Editing a minibinder against a RepB-like DNA primase domain-containing protein

The target is a RepB-like DNA primase domain-containing protein from Gammaproteobacteria.

Target sequence: MNGLVHQQDIIERQIIAMNIARFDIATRKKSGSTLAHDGLYLNQLWGLVELLREQNQAGHAVLIRPHGDHGMTLLSGLNNARLSKLKTEGFEPAVVVQYGNDLFQAWLKHDRKLEHDTSERVAKCLADKAGIDASTTHRDSYGYLANFLIPAWVQGEEQEARLVEDSGKVYSAAGELLSKYCVAVS

Starting binder sequence: MRRKTVEFTLDKEELKEFLKFYLKFRGIDASDESIDKFVNSLFLDSDTDEVLVVFDFDGDFGVRVRVR

Predicted structure:
Amino acid sequence: MNGLVHQQDIIERQIIAMNIARFDIATRKKSGSTLAHDGLYLNQLWGLVELLREQNQAGHAVLIRPHGDHGMTLLSGLNNARLSKLKTEGFEPAVVVQYGNDLFQAWLKHDRKLEHDTSERVAKCLADKAGIDASTTHRDSYGYLANFLIPAWVQGEEQEARLVEDSGKVYSAAGELLSKYCVAVS
Amino acid sequence: MRRKTVEFTLDKEELKEFLKFYLKFRGIDASDESIDKFVNSLFLDSDTDEVLVVFDFDGDFGVRVRVR
């Protein structure tokens, strides 16, 4: 299996595990300037990959998120200890991407698509449970696309975004959380 | 702070020319072949004859290519 086929296998595994039919891809410069491609299907991503590699080589981060209403929440800034704690508490990620030394992003897959306002409330609740800053946890957040380089301006050292988990599972606590946990408090 | 946006629609050939210009403008060393490949894939496997291009101005330029 040549390197190009291996690279696409990793990217495809992440997208399948995220269980998203349509997604947004973005590349971002150090300045914050962004080029985005909204609403792609997987076959269109294969047409985009070479261009993404060229932009990545120019020092741009390569990012992905689900398109539109979706049933995912991204938690960023997790260390290994927090990630392990989430798993033992029934919040098993569908996808984990390592983007730094002891730095992980976890995509949690809900048992249903969530309306925008509900998704935002759930994201903040999950951030609180994970011990990460809720103010930086949003439904519209981009995560790193695996197998692309994380530019040095992100974390001080250039390194590959590594797909470390791709179970694609809905976390065990989803039914309980969504039925009770993020009902608005009056 | 209010964002300023400029929106317009492009067909397949217009998008190819736009991306070739825009990426060069941004200093990205992107091959014409890779741009053509991406744009062709957008239109071969899509019900969309055009895409929306959105420029976001917020101190730095951001651009969206939106497939419907």

All structures here are computational predictions, and each outcome is calculated from the modelled interface rather than measured.

What does V67S, in the loop at the binder's C-terminal end, do to binding?

Result: The predicted effect is strongly positive, and this mutant becomes the reference, the design that further edits build on and are compared with. Val67 makes backbone hydrogen bonds to target Arg22 and Asp38, whereas Ser67 only grazes them. Elsewhere, binder Ile28 gains contact with target Ala58, and binder Leu42 stops packing against target Gln44. These changes do not explain so large a gain.

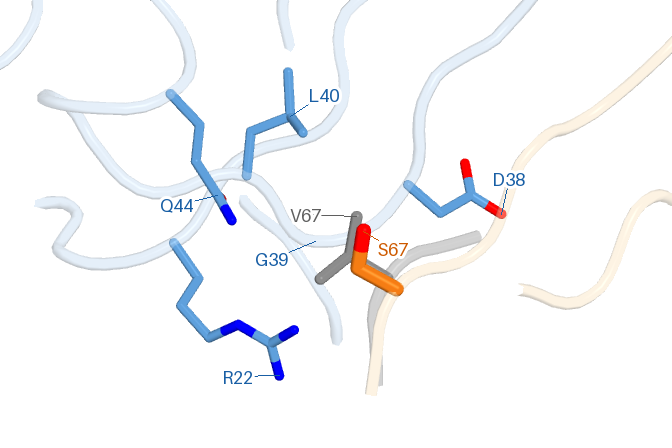
V67S with target Arg22 and Asp38, showing the old side chain in gray, the new one in orange and target residues in blue. The close-ups each come from a single predicted structure, whose polar contacts are dashed; the text counts only contacts that most of the models share.

How does A30K, in the loop between the binder's two helices, fare?

Result: It is predicted to impair binding severely. Ala30 rests against target Glu54, and with lysine the binder has no reliable placement. A long side chain may fit poorly here despite its complementary charge.

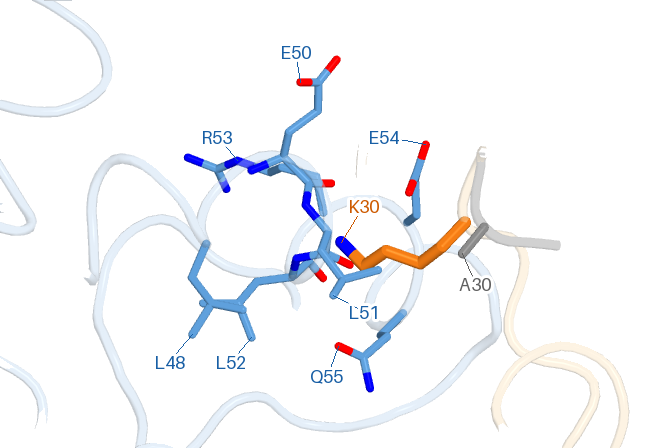
A30K laid onto the reference pose, with target Glu50, Leu51 and Glu54.

What happens with F38L, in the binder's second helix?

Result: The predicted effect is strongly negative. Phe38 lies against target His37, Gly47 and Leu48, while the leucine mutant yields no trustworthy complex. Hydrophobic character alone appears insufficient at this position.

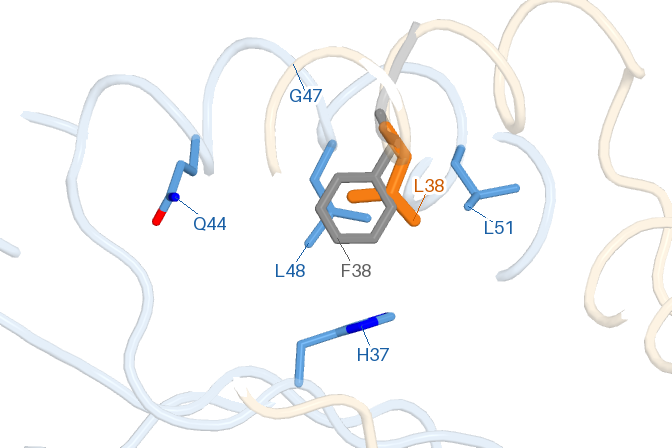
F38L overlaid on the reference pose, with target His37, Gly47 and Leu48.

How does L19V, in the binder's first helix, affect binding?

Result: This edit is predicted to impair binding, so Leu19 stays. Leucine touches target Leu35, which the shorter valine seems unable to reach. Binder Tyr22 and Arg26 also lose contacts with target Thr34. New contacts from binder Leu23 to target Gln55, and from binder Arg26 to target Thr27 and Lys29, apparently do not compensate.

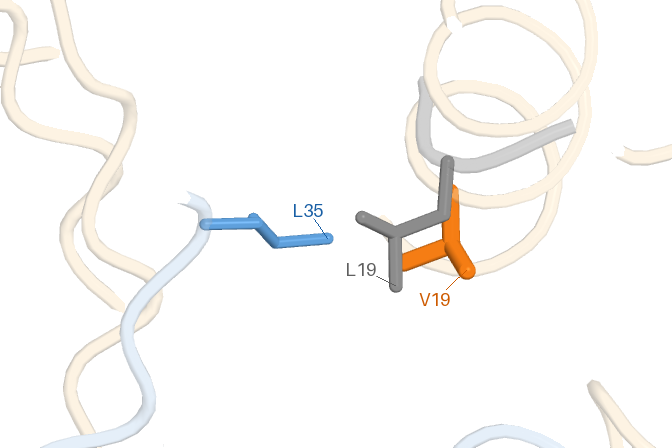
L19V with target Leu35.

What does R64F, in the binder's third strand, do?

Result: A large negative effect is predicted. Arg64 packs against target Ala36 and Asp38 and forms a salt bridge with the latter, though it also lies near the like-charged target Arg65. The mutant cannot be placed with confidence, perhaps because losing the salt bridge outweighs any relief from repulsion.

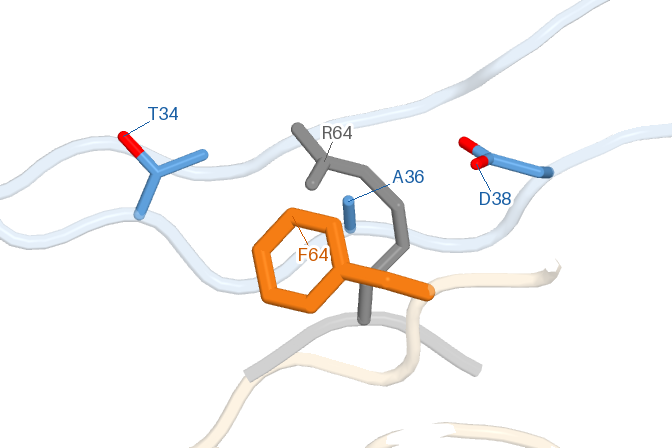
R64F with target Thr34, Ala36 and Asp38.

What follows from F38N, which puts a polar amide in the binder's second helix?

Result: It is predicted to impair binding greatly. No dependable complex emerges once the ring that meets target His37, Gly47 and Leu48 is replaced by asparagine. Burying an amide on this partly nonpolar patch may be costly, although polarity cannot explain the leucine outcome.

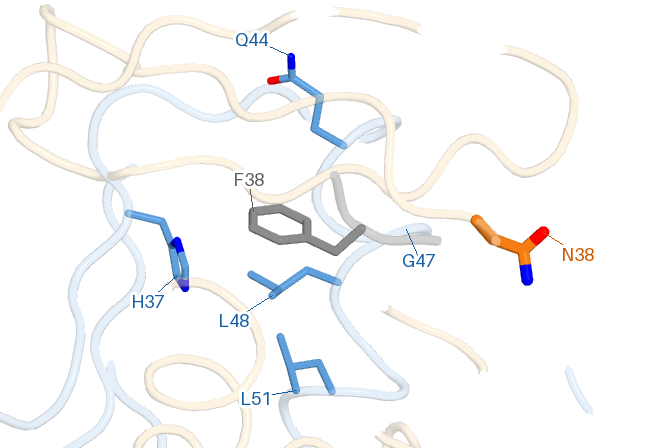
F38N laid onto the reference pose, with target His37, Gly47 and Leu48.

How does D45N, which removes a charge from the loop after the binder's second helix, fare?

Result: The predicted effect is positive, and the reference now carries both V67S and D45N. Asp45 has no consistent target contact in the previous reference, whereas Asn45 hydrogen-bonds to target Asn43. An amide can donate as well as accept hydrogen bonds, which may help. The binder's first helix also changes contacts: its Leu23 gains target Gln55 and its Arg26 gains target Thr27 and Lys29, while its Leu19 loses target Leu35 and its Tyr22 loses target Thr34. Similar shifts accompany L19V, so they are unlikely to explain the gain alone.

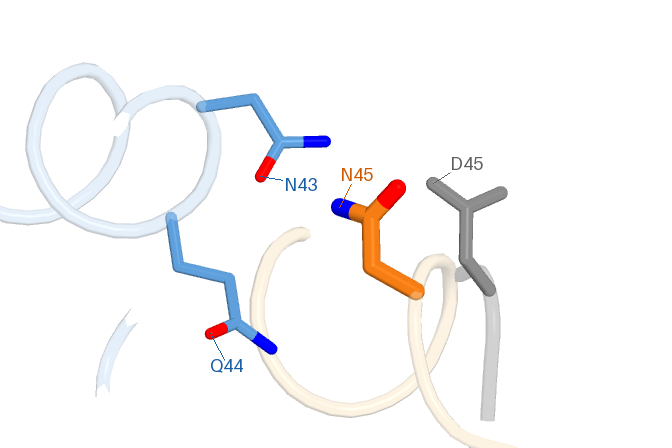
D45N with target Asn43 and Gln44.

What is the effect of D60P, in the loop before the binder's third strand?

Result: The prediction is strongly negative. Asp60 sits against target Gly32, and the proline mutant has no convincing bound arrangement. Proline restricts the backbone and may distort the approach to the strand that pairs with the target.

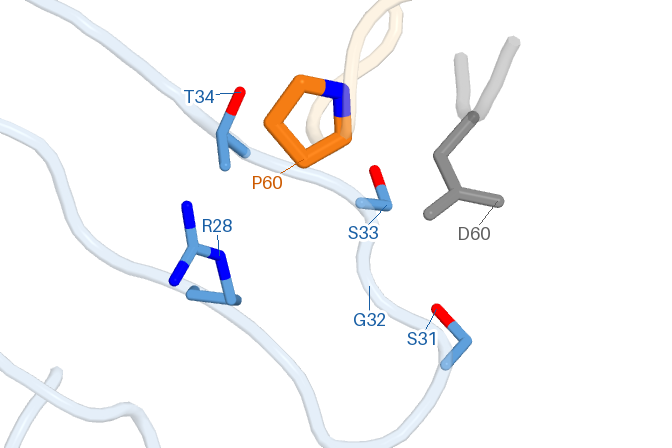
D60P overlaid on the reference pose, with target Ser31, Gly32 and Ser33.

How does S34K, in the binder's second helix, turn out?

Result: Lysine is predicted to impair binding sharply. Ser34 fits against target Glu50 and Leu51 and hydrogen-bonds to target Glu54. The nearby acids might seem to welcome a positive charge, but the mutant's position on the target is uncertain, suggesting too little room for lysine.

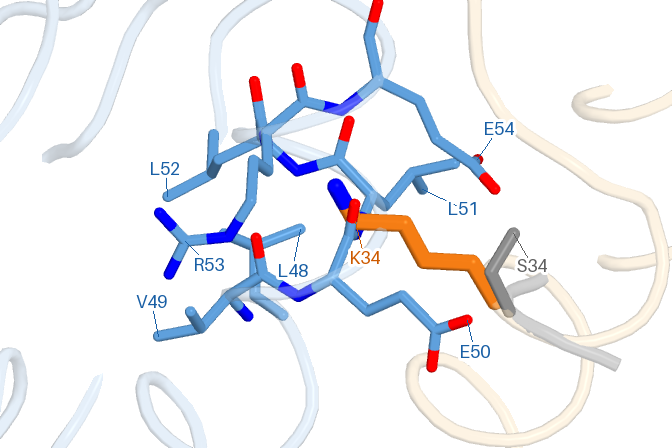
S34K laid onto the reference pose, with target Glu50, Leu51 and Glu54.

What happens when R64L puts an aliphatic side chain in the binder's third strand?

Result: The predicted effect is large and negative, with no reliable complex. Leucine could in principle cover target Ala36, but it cannot replace the salt bridge from binder Arg64 to target Asp38.

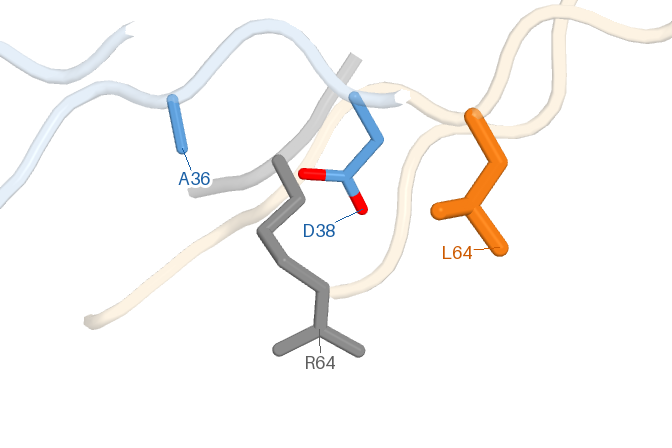
R64L overlaid on the reference pose, with target Ala36 and Asp38.

What about R64Y at the same binder position?

Result: This too is predicted to impair binding severely, leaving the binder without a clear placement. Tyrosine offers a hydrogen-bonding hydroxyl but no positive charge. Together, the phenylalanine, leucine and tyrosine mutants suggest that charge pairing with target Asp38 matters, and Arg64 stays.

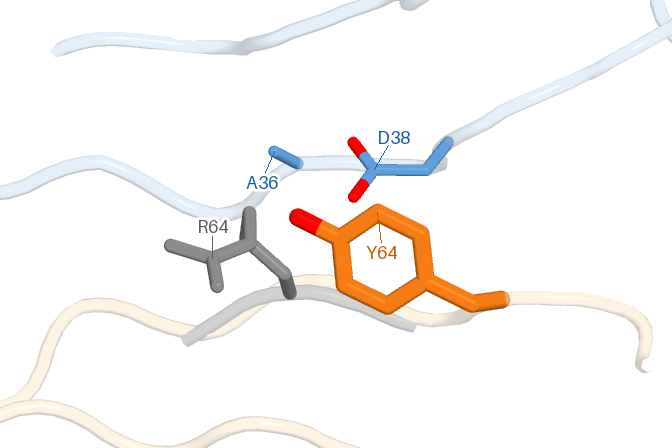
R64Y laid onto the reference pose, with target Ala36 and Asp38.

What does F38A, which trims a side chain in the binder's second helix to a methyl group, do?

Result: It is predicted to improve binding, and F38A joins V67S and D45N in the reference. Ala38 gives up the ring's packing against target His37 and Gly47, but keeps the backbone hydrogen bond to Gly47 and the contacts with target Leu48 and Leu51. Binder Lys37 trades contact with target Gly47 for a salt bridge to target Glu50, although binder Glu33 also comes near that acid. Binder Leu19 regains target Leu35. Alanine favors helices and may let this one settle differently. Size alone is no guide, since leucine and asparagine fare far worse than phenylalanine; perhaps they neither match the flat ring nor allow that adjustment.

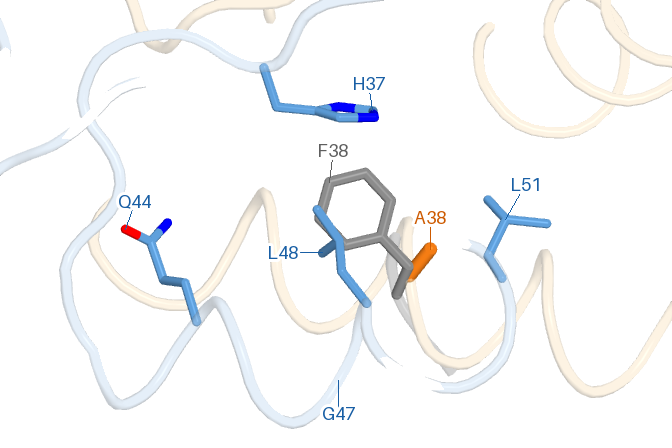
F38A with target His37, Gly47, Leu48 and Leu51.

How does V65I, in the binder's third strand, affect binding?

Result: The predicted effect is about neutral, so Val65 stays. Both residues make backbone hydrogen bonds with target Ala36 and Asp38, though binder Leu19 loses target Leu35 in the mutant. Either strand-favoring side chain probably supports this backbone pairing.

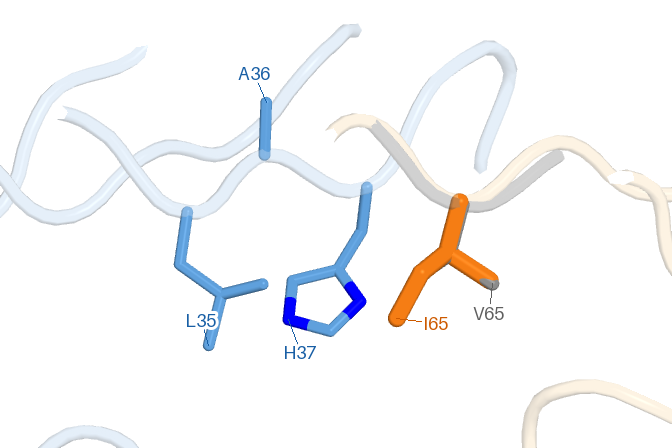
V65I with target Leu35, Ala36 and His37.

What comes of R26Q, in the binder's first helix?

Result: Predicted binding is essentially unchanged, and the reference stands. Arg26 hydrogen-bonds to target Thr27 and Ser33 and lies against target Lys29, Thr34 and His60. Gln26 keeps only the His60 contact. In addition, binder Leu23 loses target Leu35, and binder Arg64 approaches target Arg65. The contacts do not explain why these losses cost so little.

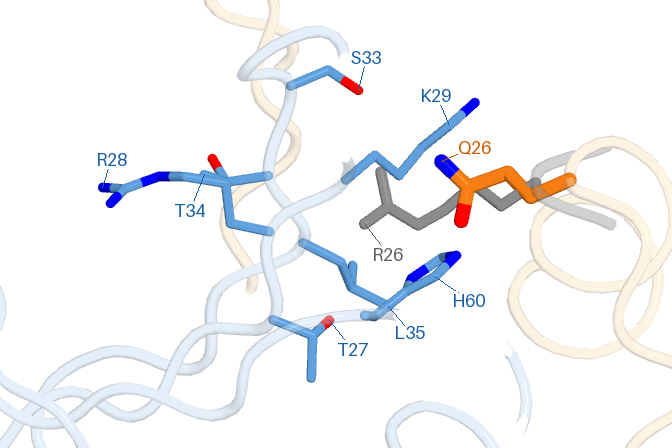
R26Q with target Thr27, Lys29, Ser33, Thr34 and His60.

How does S34V, in the binder's second helix, fare?

Result: Little change is predicted, and Ser34 is retained. Valine preserves the packing against target Glu50 and Leu51 but loses the hydrogen bond to target Glu54, as does binder Ser31. Binder Leu23 loses target Leu35, while binder Glu33 is no longer close to the like-charged target Glu50. Set beside S34K, this suggests that compactness matters more here than the hydroxyl.

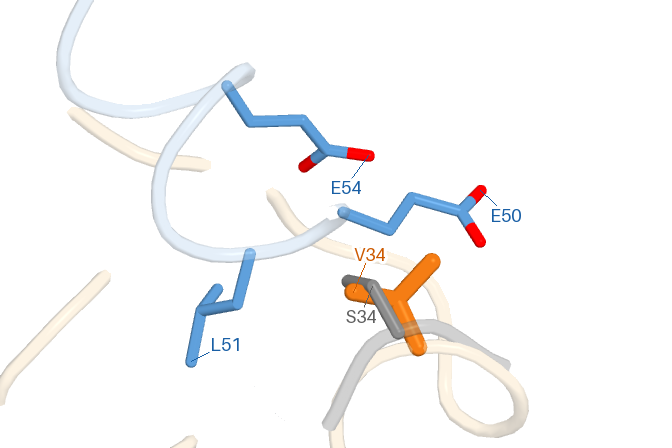
S34V with target Glu50, Leu51 and Glu54.

What happens when N45D restores aspartate to the loop after the binder's second helix?

Result: The predicted effect is strongly negative. In this reference Asn45 rests against target Tyr41, and the aspartate mutant gives no dependable complex. Earlier designs hold a modelled interface with Asp45, so the cost of the charge may depend on the surroundings, which now include binder Ala38.

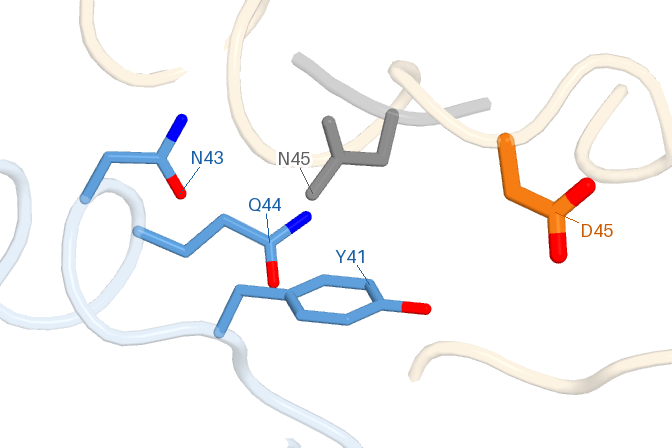
N45D with target Tyr41, Asn43 and Gln44.

What does N45G, which removes that binder side chain altogether, do?

Result: The predicted effect is roughly neutral, and Asn45 stays. Glycine loses the contact with target Tyr41 and makes no lasting replacement. This suggests that D45N helps more by removing the negative charge than by adding an amide contact.

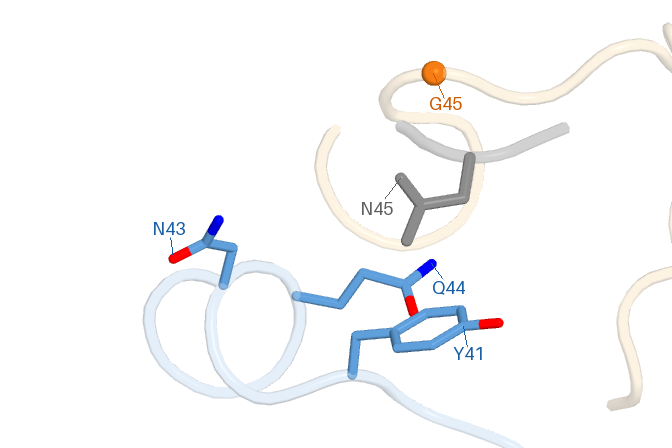
N45G with target Tyr41, Asn43 and Gln44.

The best design overall carries V67S, F38A and D45N. Its interface is modelled with confidence, and it is predicted to bind far better than the starting design.

Final binder sequence: MRRKTVEFTLDKEELKEFLKFYLKFRGIDASDESIDKAVNSLFLNSDTDEVLVVFDFDGDFGVRVRSR

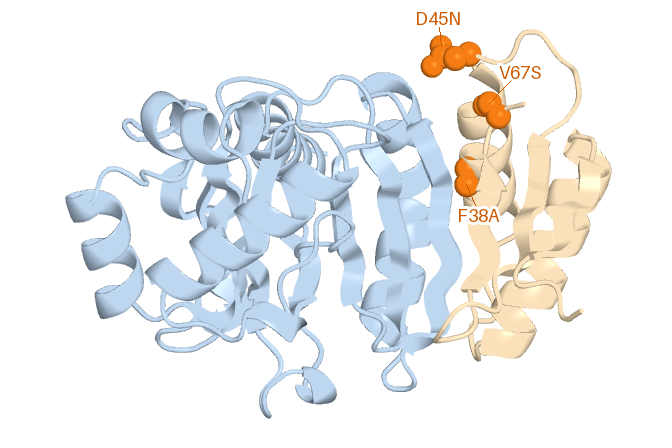
The whole final complex, with the target in pale blue, the binder in pale orange and side chains that differ from the start as orange spheres.

The predictions favor a binder that pairs a strand with the target's backbone at Thr34, Ala36 and Asp38. Binder Val63 and Val65 supply much of this pairing, and isoleucine serves about as well at 65. Binder Arg64 and Arg66 form salt bridges to target Asp38, and arginine is strongly preferred at 64 over the uncharged replacements tried. Just beyond, serine is much preferred to valine at binder position 67, for unclear reasons.

On the binder's helices, the predictions favor leucine over valine at 19, facing target Leu35, a compact serine or valine at 34, and alanine at 38 against target Leu48 and Leu51. Binder position 26 accepts arginine or glutamine, and loop position 45 does best uncharged, as asparagine or glycine. The binder choices to avoid are lysine at 30 or 34, leucine or asparagine at 38, aspartate at 45, proline at 60, and leucine, phenylalanine or tyrosine at 64.